Q: What is the target, and where does the binder sit?

A: It is a protein containing a ryanodine receptor Ryr domain, and the binder, a nanobody, covers a mostly helical site edged by loops. All structures and binding effects here are computed, not measured.

Q: The sequences are as follows, numbered sequentially rather than by an antibody scheme.

Target: MNQNIELIAKVCHSVNKAYCESINDFSQVDWEDAPEWQVDSAINGVKYHLENDVTPEQSHESWLKQKLEEGWVYGKEKDAELKTHPCIMRYDELPKRQQAKDKLFKSVVDSFKGQQHV

Starting nanobody: QVQLQESGGGLVQAGGSLRLSCAKSGRTIILIAMGWFRQAPGKEREFVAAIGWISGRTNYADSVKGRFTILRDKGMNTAYLQMNSLEPEDTAVYYCAADADPKVFEGGYDFWGQGTQVTVSS

This is the structural model for those sequences.
Amino acid sequence: MNQNIELIAKVCHSVNKAYCESINDFSQVDWEDAPEWQVDSAINGVKYHLENDVTPEQSHESWLKQKLEEGWVYGKEKDAELKTHPCIMRYDELPKRQQAKDKLFKSVVDSFKGQQHV
Amino acid sequence: QVQLQESGGGLVQAGGSLRLSCAKSGRTIILIAMGWFRQAPGKEREFVAAIGWISGRTNYADSVKGRFTILRDKGMNTAYLQMNSLEPEDTAVYYCAADADPKVFEGGYDFWGQGTQVTVSS
Repeated sequence: MNQNIELIAKVCHSVNKAYCESINDFSQVDWEDAPEWQVDSAINGVKYHLENDVTPEQSHESWLKQKLEEGWVYGKEKDAELKTHPCIMRYDELPKRQQAKDKLFKSVVDSFKGQQHV
Repeated sequence: QVQLQESGGGLVQAGGSLRLSCAKSGRTIILIAMGWFRQAPGKEREFVAAIGWISGRTNYADSVKGRFTILRDKGMNTAYLQMNSLEPEDTAVYYCAADADPKVFEGGYDFWGQGTQVTVSS
């Protein structure tokens, strides 16, 4: 049981911000100041993990397959005109910091799944 | 193959109103956000407004706050930009853009429309 997807998304965002700060990345704002795309990206991610029981690797590989089919290639920056993205690589090739963010997101969502069955 | 199609542009007198529409067609995708940008002759493309597709959270450039309203119709996969109290400096080509990347913690617009001209005469 999970009645508040937005609450879970807020927790995921807050955990990601704290993780980023632990590695000297202060680029993340508080949830209340987050832009629309960031809020909705988190909400979508929560819905995905509530509806599917996939590992971070499985989720990344699914995303990667779709991007490759659309013609995206590796590039240092995301650029929609060039179709470049810095995460166009296999999951095991991702930086450990990116893998950690993915694992933390899923772990938060999963903890709320357990509430419904306890 | 995803397409964004703008409509509703045209010529209007200062103080008037226009409503732009942007319809998404083609392959089914997960929309994260839709937004509007504009580019006047000789200027850089600038942000106007955006709306989160699920949450409905909006964001506006300071220059249009209180005059423009962004709306969405999720069933029609369409975003609208209601533009009131138009001024000559609002004259530009208006572009619709969509963020459709489901990867969490990534931003940016993946799809862009061809643009629609808005001309505000004094």

The first candidate is Ile54Tyr/Pro102Gln. In CDR2, Ile54 contacts target Asp40, Ile43 and Asn44; in CDR3, Pro102 rests on target Trp63. Would binding differ from the start?

A: Yes, it is predicted to be stronger, so both substitutions carry forward. Tyr54 retains the contacts with Asp40 and Ile43, while Gln102 hydrogen-bonds to target Asn44, which proline's side chain cannot do. Either may contribute.

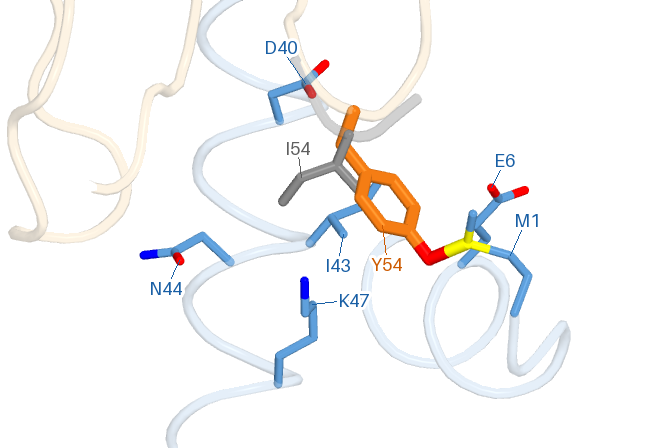
Ile54Tyr near target Asp40, Ile43 and Asn44, with the old side chain gray, the new orange and target residues blue. In every panel, a dashed line is a polar contact in that particular model; some don't hold up in repeat predictions, and the text doesn't count them.

Q: Ile32 in CDR1 lies against target Asp40, Ser41 and Asn44; Gly108 in CDR3 bonds through its backbone to target Lys78. How does Ile32Phe/Gly108Leu change affinity?

A: It is predicted to fall sharply. No reliable pose emerges, so crowding by the larger side chains is only a guess.

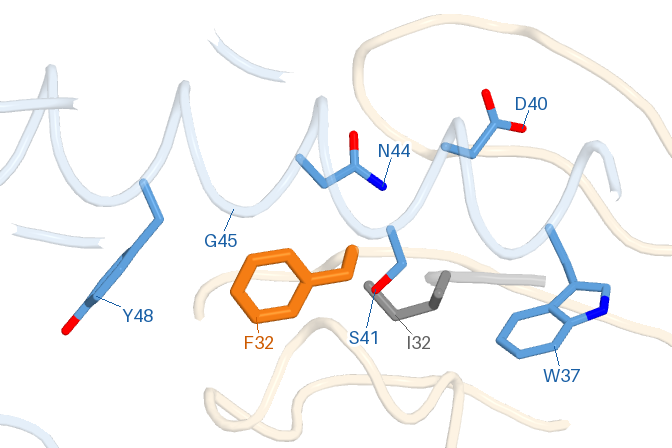
Ile32Phe near target Asp40, Ser41 and Asn44.

Q: Arg57 in CDR2 hydrogen-bonds to the target backbone at Trp31, Glu32 and Ala34; Val104 in CDR3 touches target Phe105. Would you keep Arg57Glu/Val104Met?

A: Drop it; predicted binding suffers badly, and its placement is uncertain. Glutamate cannot donate those bonds and may be repelled by target Glu36, though methionine could also matter.

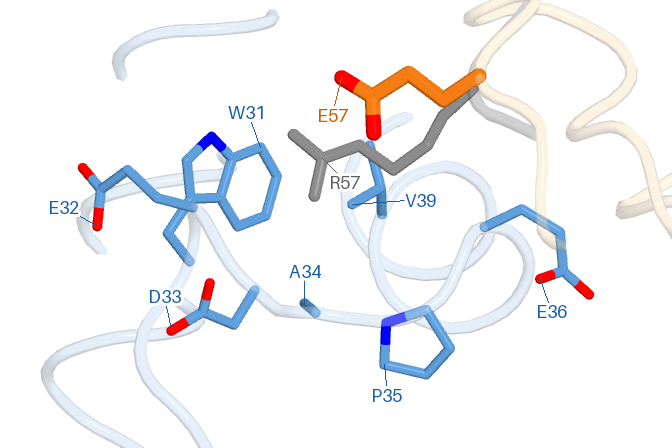
Arg57Glu, overlaid on the earlier pose, near target Trp31, Glu32, Ala34 and Glu36.

Q: Ser55 in CDR2 hydrogen-bonds to target Asp40; the binder's Phe105, in CDR3, nestles among target His13, Asn16, Ala42 and Phe105. Would Ser55Thr/Phe105Arg be worth adopting?

A: No, predicted binding declines steeply, without a trustworthy pose. Putting a charge in the ring's partly nonpolar seat seems the likelier cause.

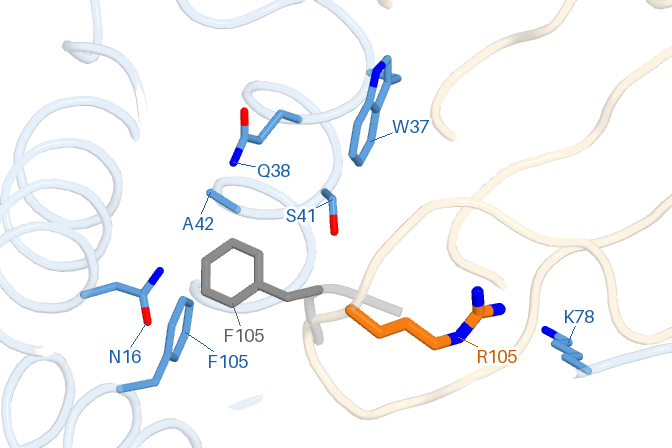
Phe105Arg near target Asn16, Ala42 and Phe105.

Q: Ile32 still meets target Asp40, Ser41 and Asn44, while Ile51 and Asn59 in CDR2 only graze target Glu36. True or false: Ile32Asn/Ile51Asn/Asn59Arg would favor binding.

A: True, as predicted; it becomes the best design so far. Arg59 forms a salt bridge with Glu36, and Asn32 hydrogen-bonds to Asn44, which also gains binder Ile30 and Leu31 as partners but loses its bond to Gln102. Asn51 remains marginal, so the other two probably explain the gain.

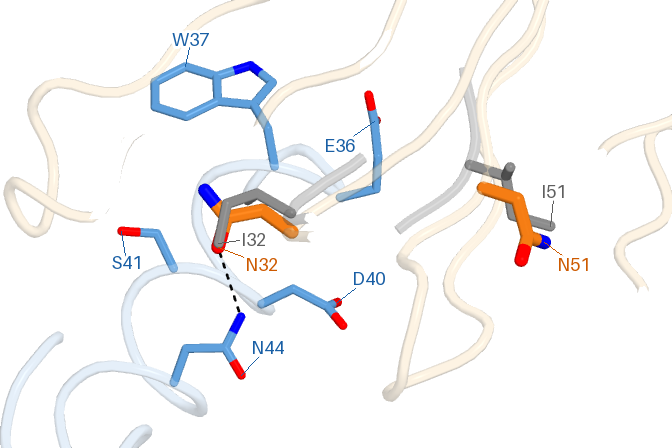
Ile32Asn and Ile51Asn with target Glu36, Ser41 and Asn44.

Q: Trp53 in CDR2 bonds through its backbone to target Asp40; Glu106 in CDR3 brushes target Lys78, His85, Cys87 and Gln98. Would Trp53Tyr/Glu106His bind differently from the best design so far?

A: Yes, more weakly, by prediction. Tyr53 keeps the bond and His106 adds others to Lys78 and Gln98, but binder Asp110 yields its Lys78 salt bridge to binder Asp99. These contacts don't clearly explain the decline.

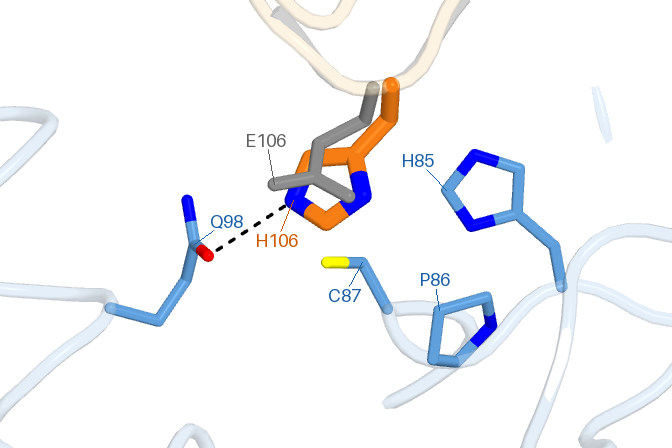
Glu106His near target His85, Cys87 and Gln98.

Q: Asn32 hydrogen-bonds to target Asn44, and binder Phe105 occupies its seat by target His13 and Ala42. How does Asn32Ile/Phe105Asp change affinity?

A: The prediction is a decrease. Asp105 finds target Asn16 and Lys101, but the ring's packing disappears, as do the Asn44 bonds from binder positions 31 and 32. Either loss could be responsible.

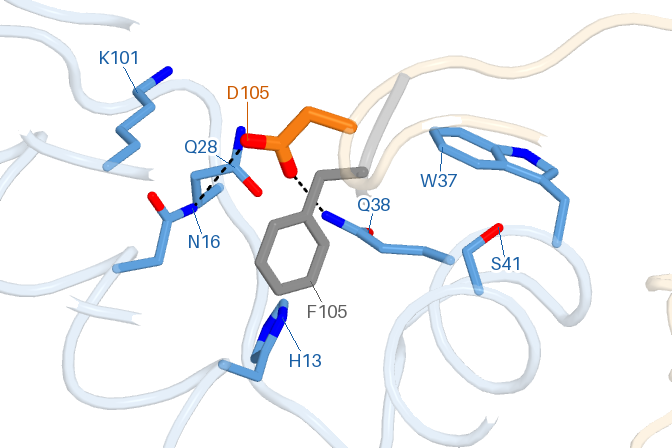
Phe105Asp near target His13, Asn16 and Lys101.

Q: In CDR3, Gln102 skims target Asn44 and Trp63; Lys103 engages target His60, Trp63, Cys87 and Asp102. Keep or drop Gln102Tyr/Lys103Val?

A: Drop it; modelled binding suffers. Tyr102 meets target Gly45, but short, uncharged Val103 loses lysine's hydrogen bond to His60 and salt bridge to Asp102, a plausible cost.

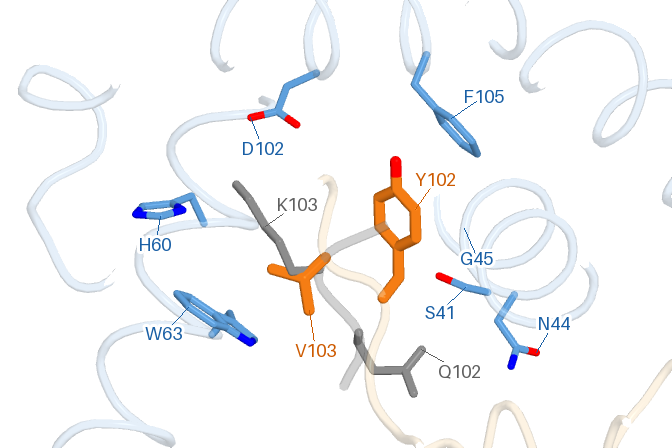
Gln102Tyr and Lys103Val near target Gly45, His60, Trp63 and Asp102.

Q: In CDR3, Asp101 bonds to target Trp63, His85 and Lys78, binder Phe105 fills its seat, and Gly107 grazes target Trp37 and Lys78. Would Asp101Ser/Phe105Leu/Gly107Ile be worth keeping?

A: No, predicted binding drops greatly. Ile107 gains contact with Lys78, but Ser101 has no stable partner and Leu105 only brushes target Ser41. Two anchors appear to go at once.

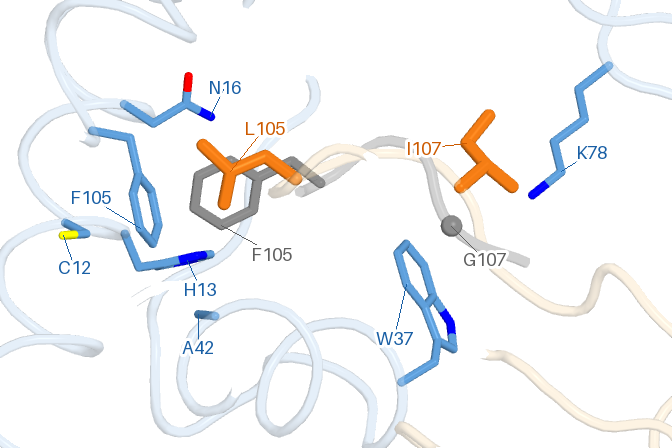
Phe105Leu and Gly107Ile near target His13, Trp37, Ala42 and Lys78.

Q: Asn51 hardly reaches target Glu36; Lys103 holds target His60, Trp63, Cys87 and Asp102. True or false: Asn51Ile/Lys103Arg would favor binding.

A: True in the predictions, making it the best design so far. Arg103 preserves lysine's contacts and reaches target Gln98, while binder Gly107 regains a bond to target Lys78, though a few contacts elsewhere lapse. Ile51 stays peripheral, so arginine's longer, broader cation is the likelier contributor.

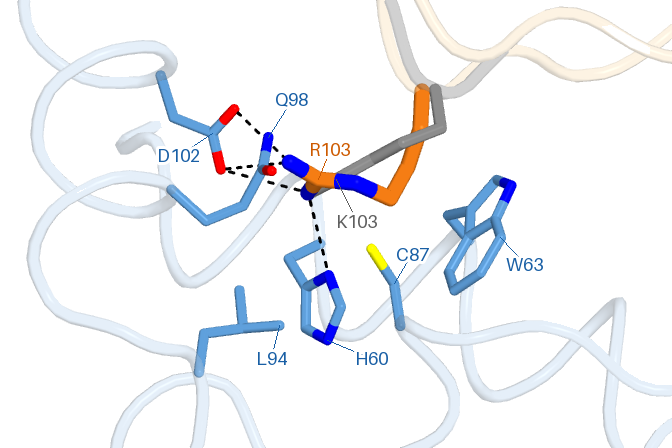
Lys103Arg near target His60, Trp63, Gln98 and Asp102.

Q: Asp99 in CDR3 grazes target Trp37, and Gly108 bonds to target Lys78. Would Asp99Ile/Gly108Ile alter binding?

A: Yes, it is expected to weaken. The isoleucines touch those same residues, but the backbone bond goes, along with framework Arg45's salt bridge to target Glu81. The loop may need glycine's small size or flexibility.

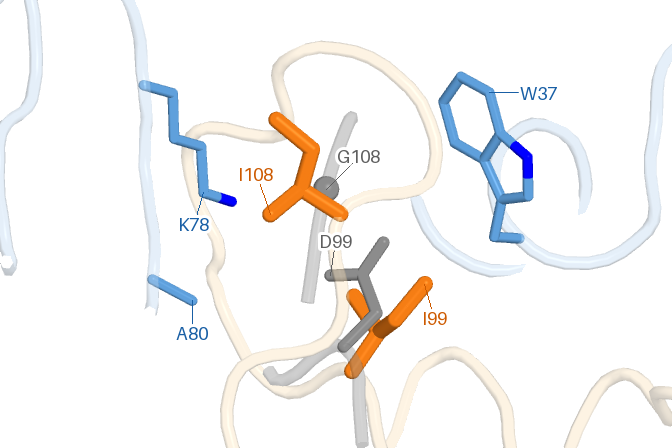
Asp99Ile and Gly108Ile near target Trp37 and Lys78.

Q: Asn32 contacts target Ser41 and Asn44; binder Phe105 spans target His13, Asn16, Gln38, Ala42 and Phe105. What does Asn32Ile/Phe105Ser do to affinity?

A: It lowers predicted affinity. Ser105 leaves the seat empty, and with Ile32, binder Ile30 and Leu31 again let go of Asn44. That repetition suggests Asn32 helps position CDR1, although position 105 changes both times.

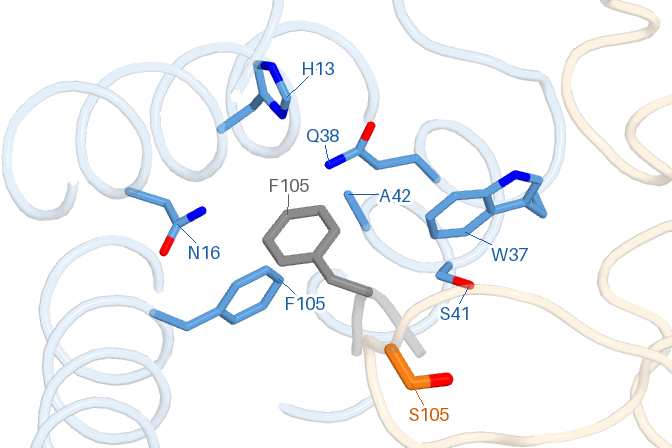
Phe105Ser near target His13, Gln38, Ala42 and Phe105.

Q: Arg27 in CDR1 pairs with target Glu70, Trp53 bonds to target Asp40, and Arg103 pairs with target Asp102. Would you keep Arg27Thr/Trp53Gln/Arg103Trp?

A: Drop it; computed binding worsens. Gln53 keeps the backbone bond, but Thr27 has no lasting contact and Trp103 turns toward target Phe105. Losing both salt bridges probably hurts.

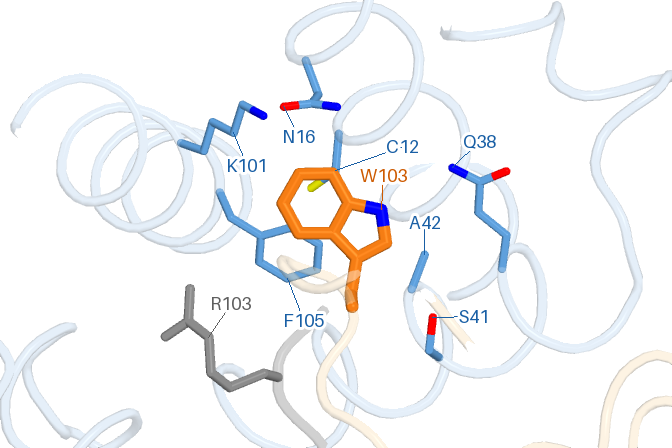
Arg103Trp near target Lys101 and Phe105, with the old binder overlaid on the new pose.

Q: Asp101 bonds to target Trp63, His85 and Lys78, Val104 touches target Phe105, and Gly107 bonds to Lys78. Would Asp101Pro/Val104Thr/Gly107Ser be worth adopting?

A: No, predicted binding declines. Thr104 and Ser107 preserve their predecessors' contacts, while Pro101 makes none consistently, pointing toward the missing carboxylate. Proline may also distort the loop.

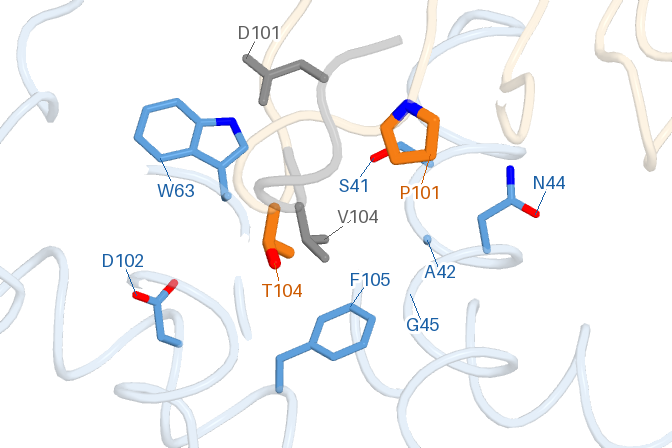
Asp101Pro and Val104Thr near target Trp63 and Phe105.

Q: Ala33 in CDR1 rests on target Trp37; Gln102 skims target Asn44 and Trp63. True or false: Ala33Gly/Gln102Trp would favor binding.

A: False; it is predicted to disfavor binding strongly. Gly33 loses Trp37, and Trp102 meets target Ser59 while binder Arg103 and Phe105 shed contacts. The bulky ring may displace its neighbors.

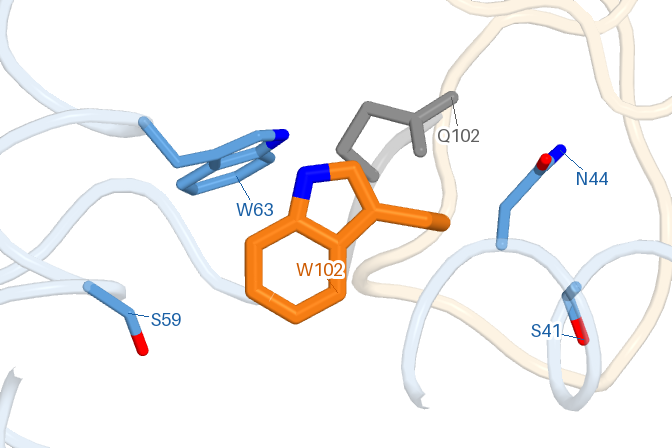
Gln102Trp near target Asn44, Ser59 and Trp63.

Q: Asn32 bonds to target Asn44, and Arg57 to the target backbone at Trp31 and Ala34. Would Asn32Phe/Arg57Asn bind differently?

A: Yes, far more weakly in the model. The binder shifts, with Phe32 against target Gly45 and Tyr48, and Asn57 loses arginine's bonds. Bulk at 32 and shortened reach at 57 could both contribute.

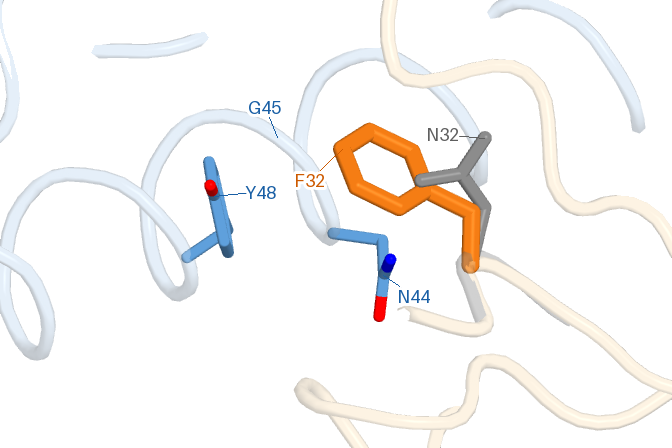
Asn32Phe near target Asn44, Gly45 and Tyr48, with the old binder overlaid on the new pose.

Q: Which design is best overall?

A: The one carrying Ile32Asn/Ile54Tyr/Asn59Arg/Pro102Gln/Lys103Arg. It is predicted to bind far better than the start, with a confidently modelled interface.

Final nanobody: QVQLQESGGGLVQAGGSLRLSCAKSGRTIILNAMGWFRQAPGKEREFVAAIGWYSGRTRYADSVKGRFTILRDKGMNTAYLQMNSLEPEDTAVYYCAADADQRVFEGGYDFWGQGTQVTVSS

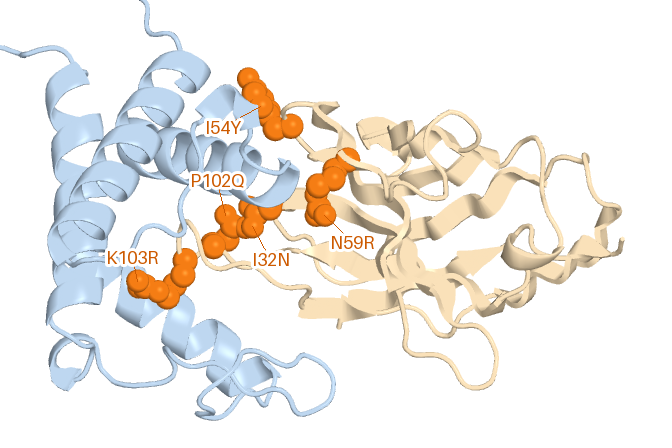
The final complex, with the target pale blue, the binder pale orange and changed side chains as orange spheres.

Q: What does this target want from a binder?

A: The predictions favor complementary charges around a seated aromatic ring, though combined substitutions leave individual roles inferred. They favor binder arginines at 27, 59 and 103, facing target Glu70, Glu36 and Asp102, and at 57 to reach the target backbone. Binder Asp101 and Asp110 suit target Lys78, as does the backbone of Gly107 and Gly108. Binder Phe105 fills the seat beside target His13 and Ala42, small polar Asn32 suits target Asn44, and the backbone of binder residues 53 to 55 grips target Asp40.

They disfavor bulky side chains at binder positions 32, 102 and 108, removing the charges at 57, 101 or 103, and replacing the ring at 105 with a smaller or charged side chain.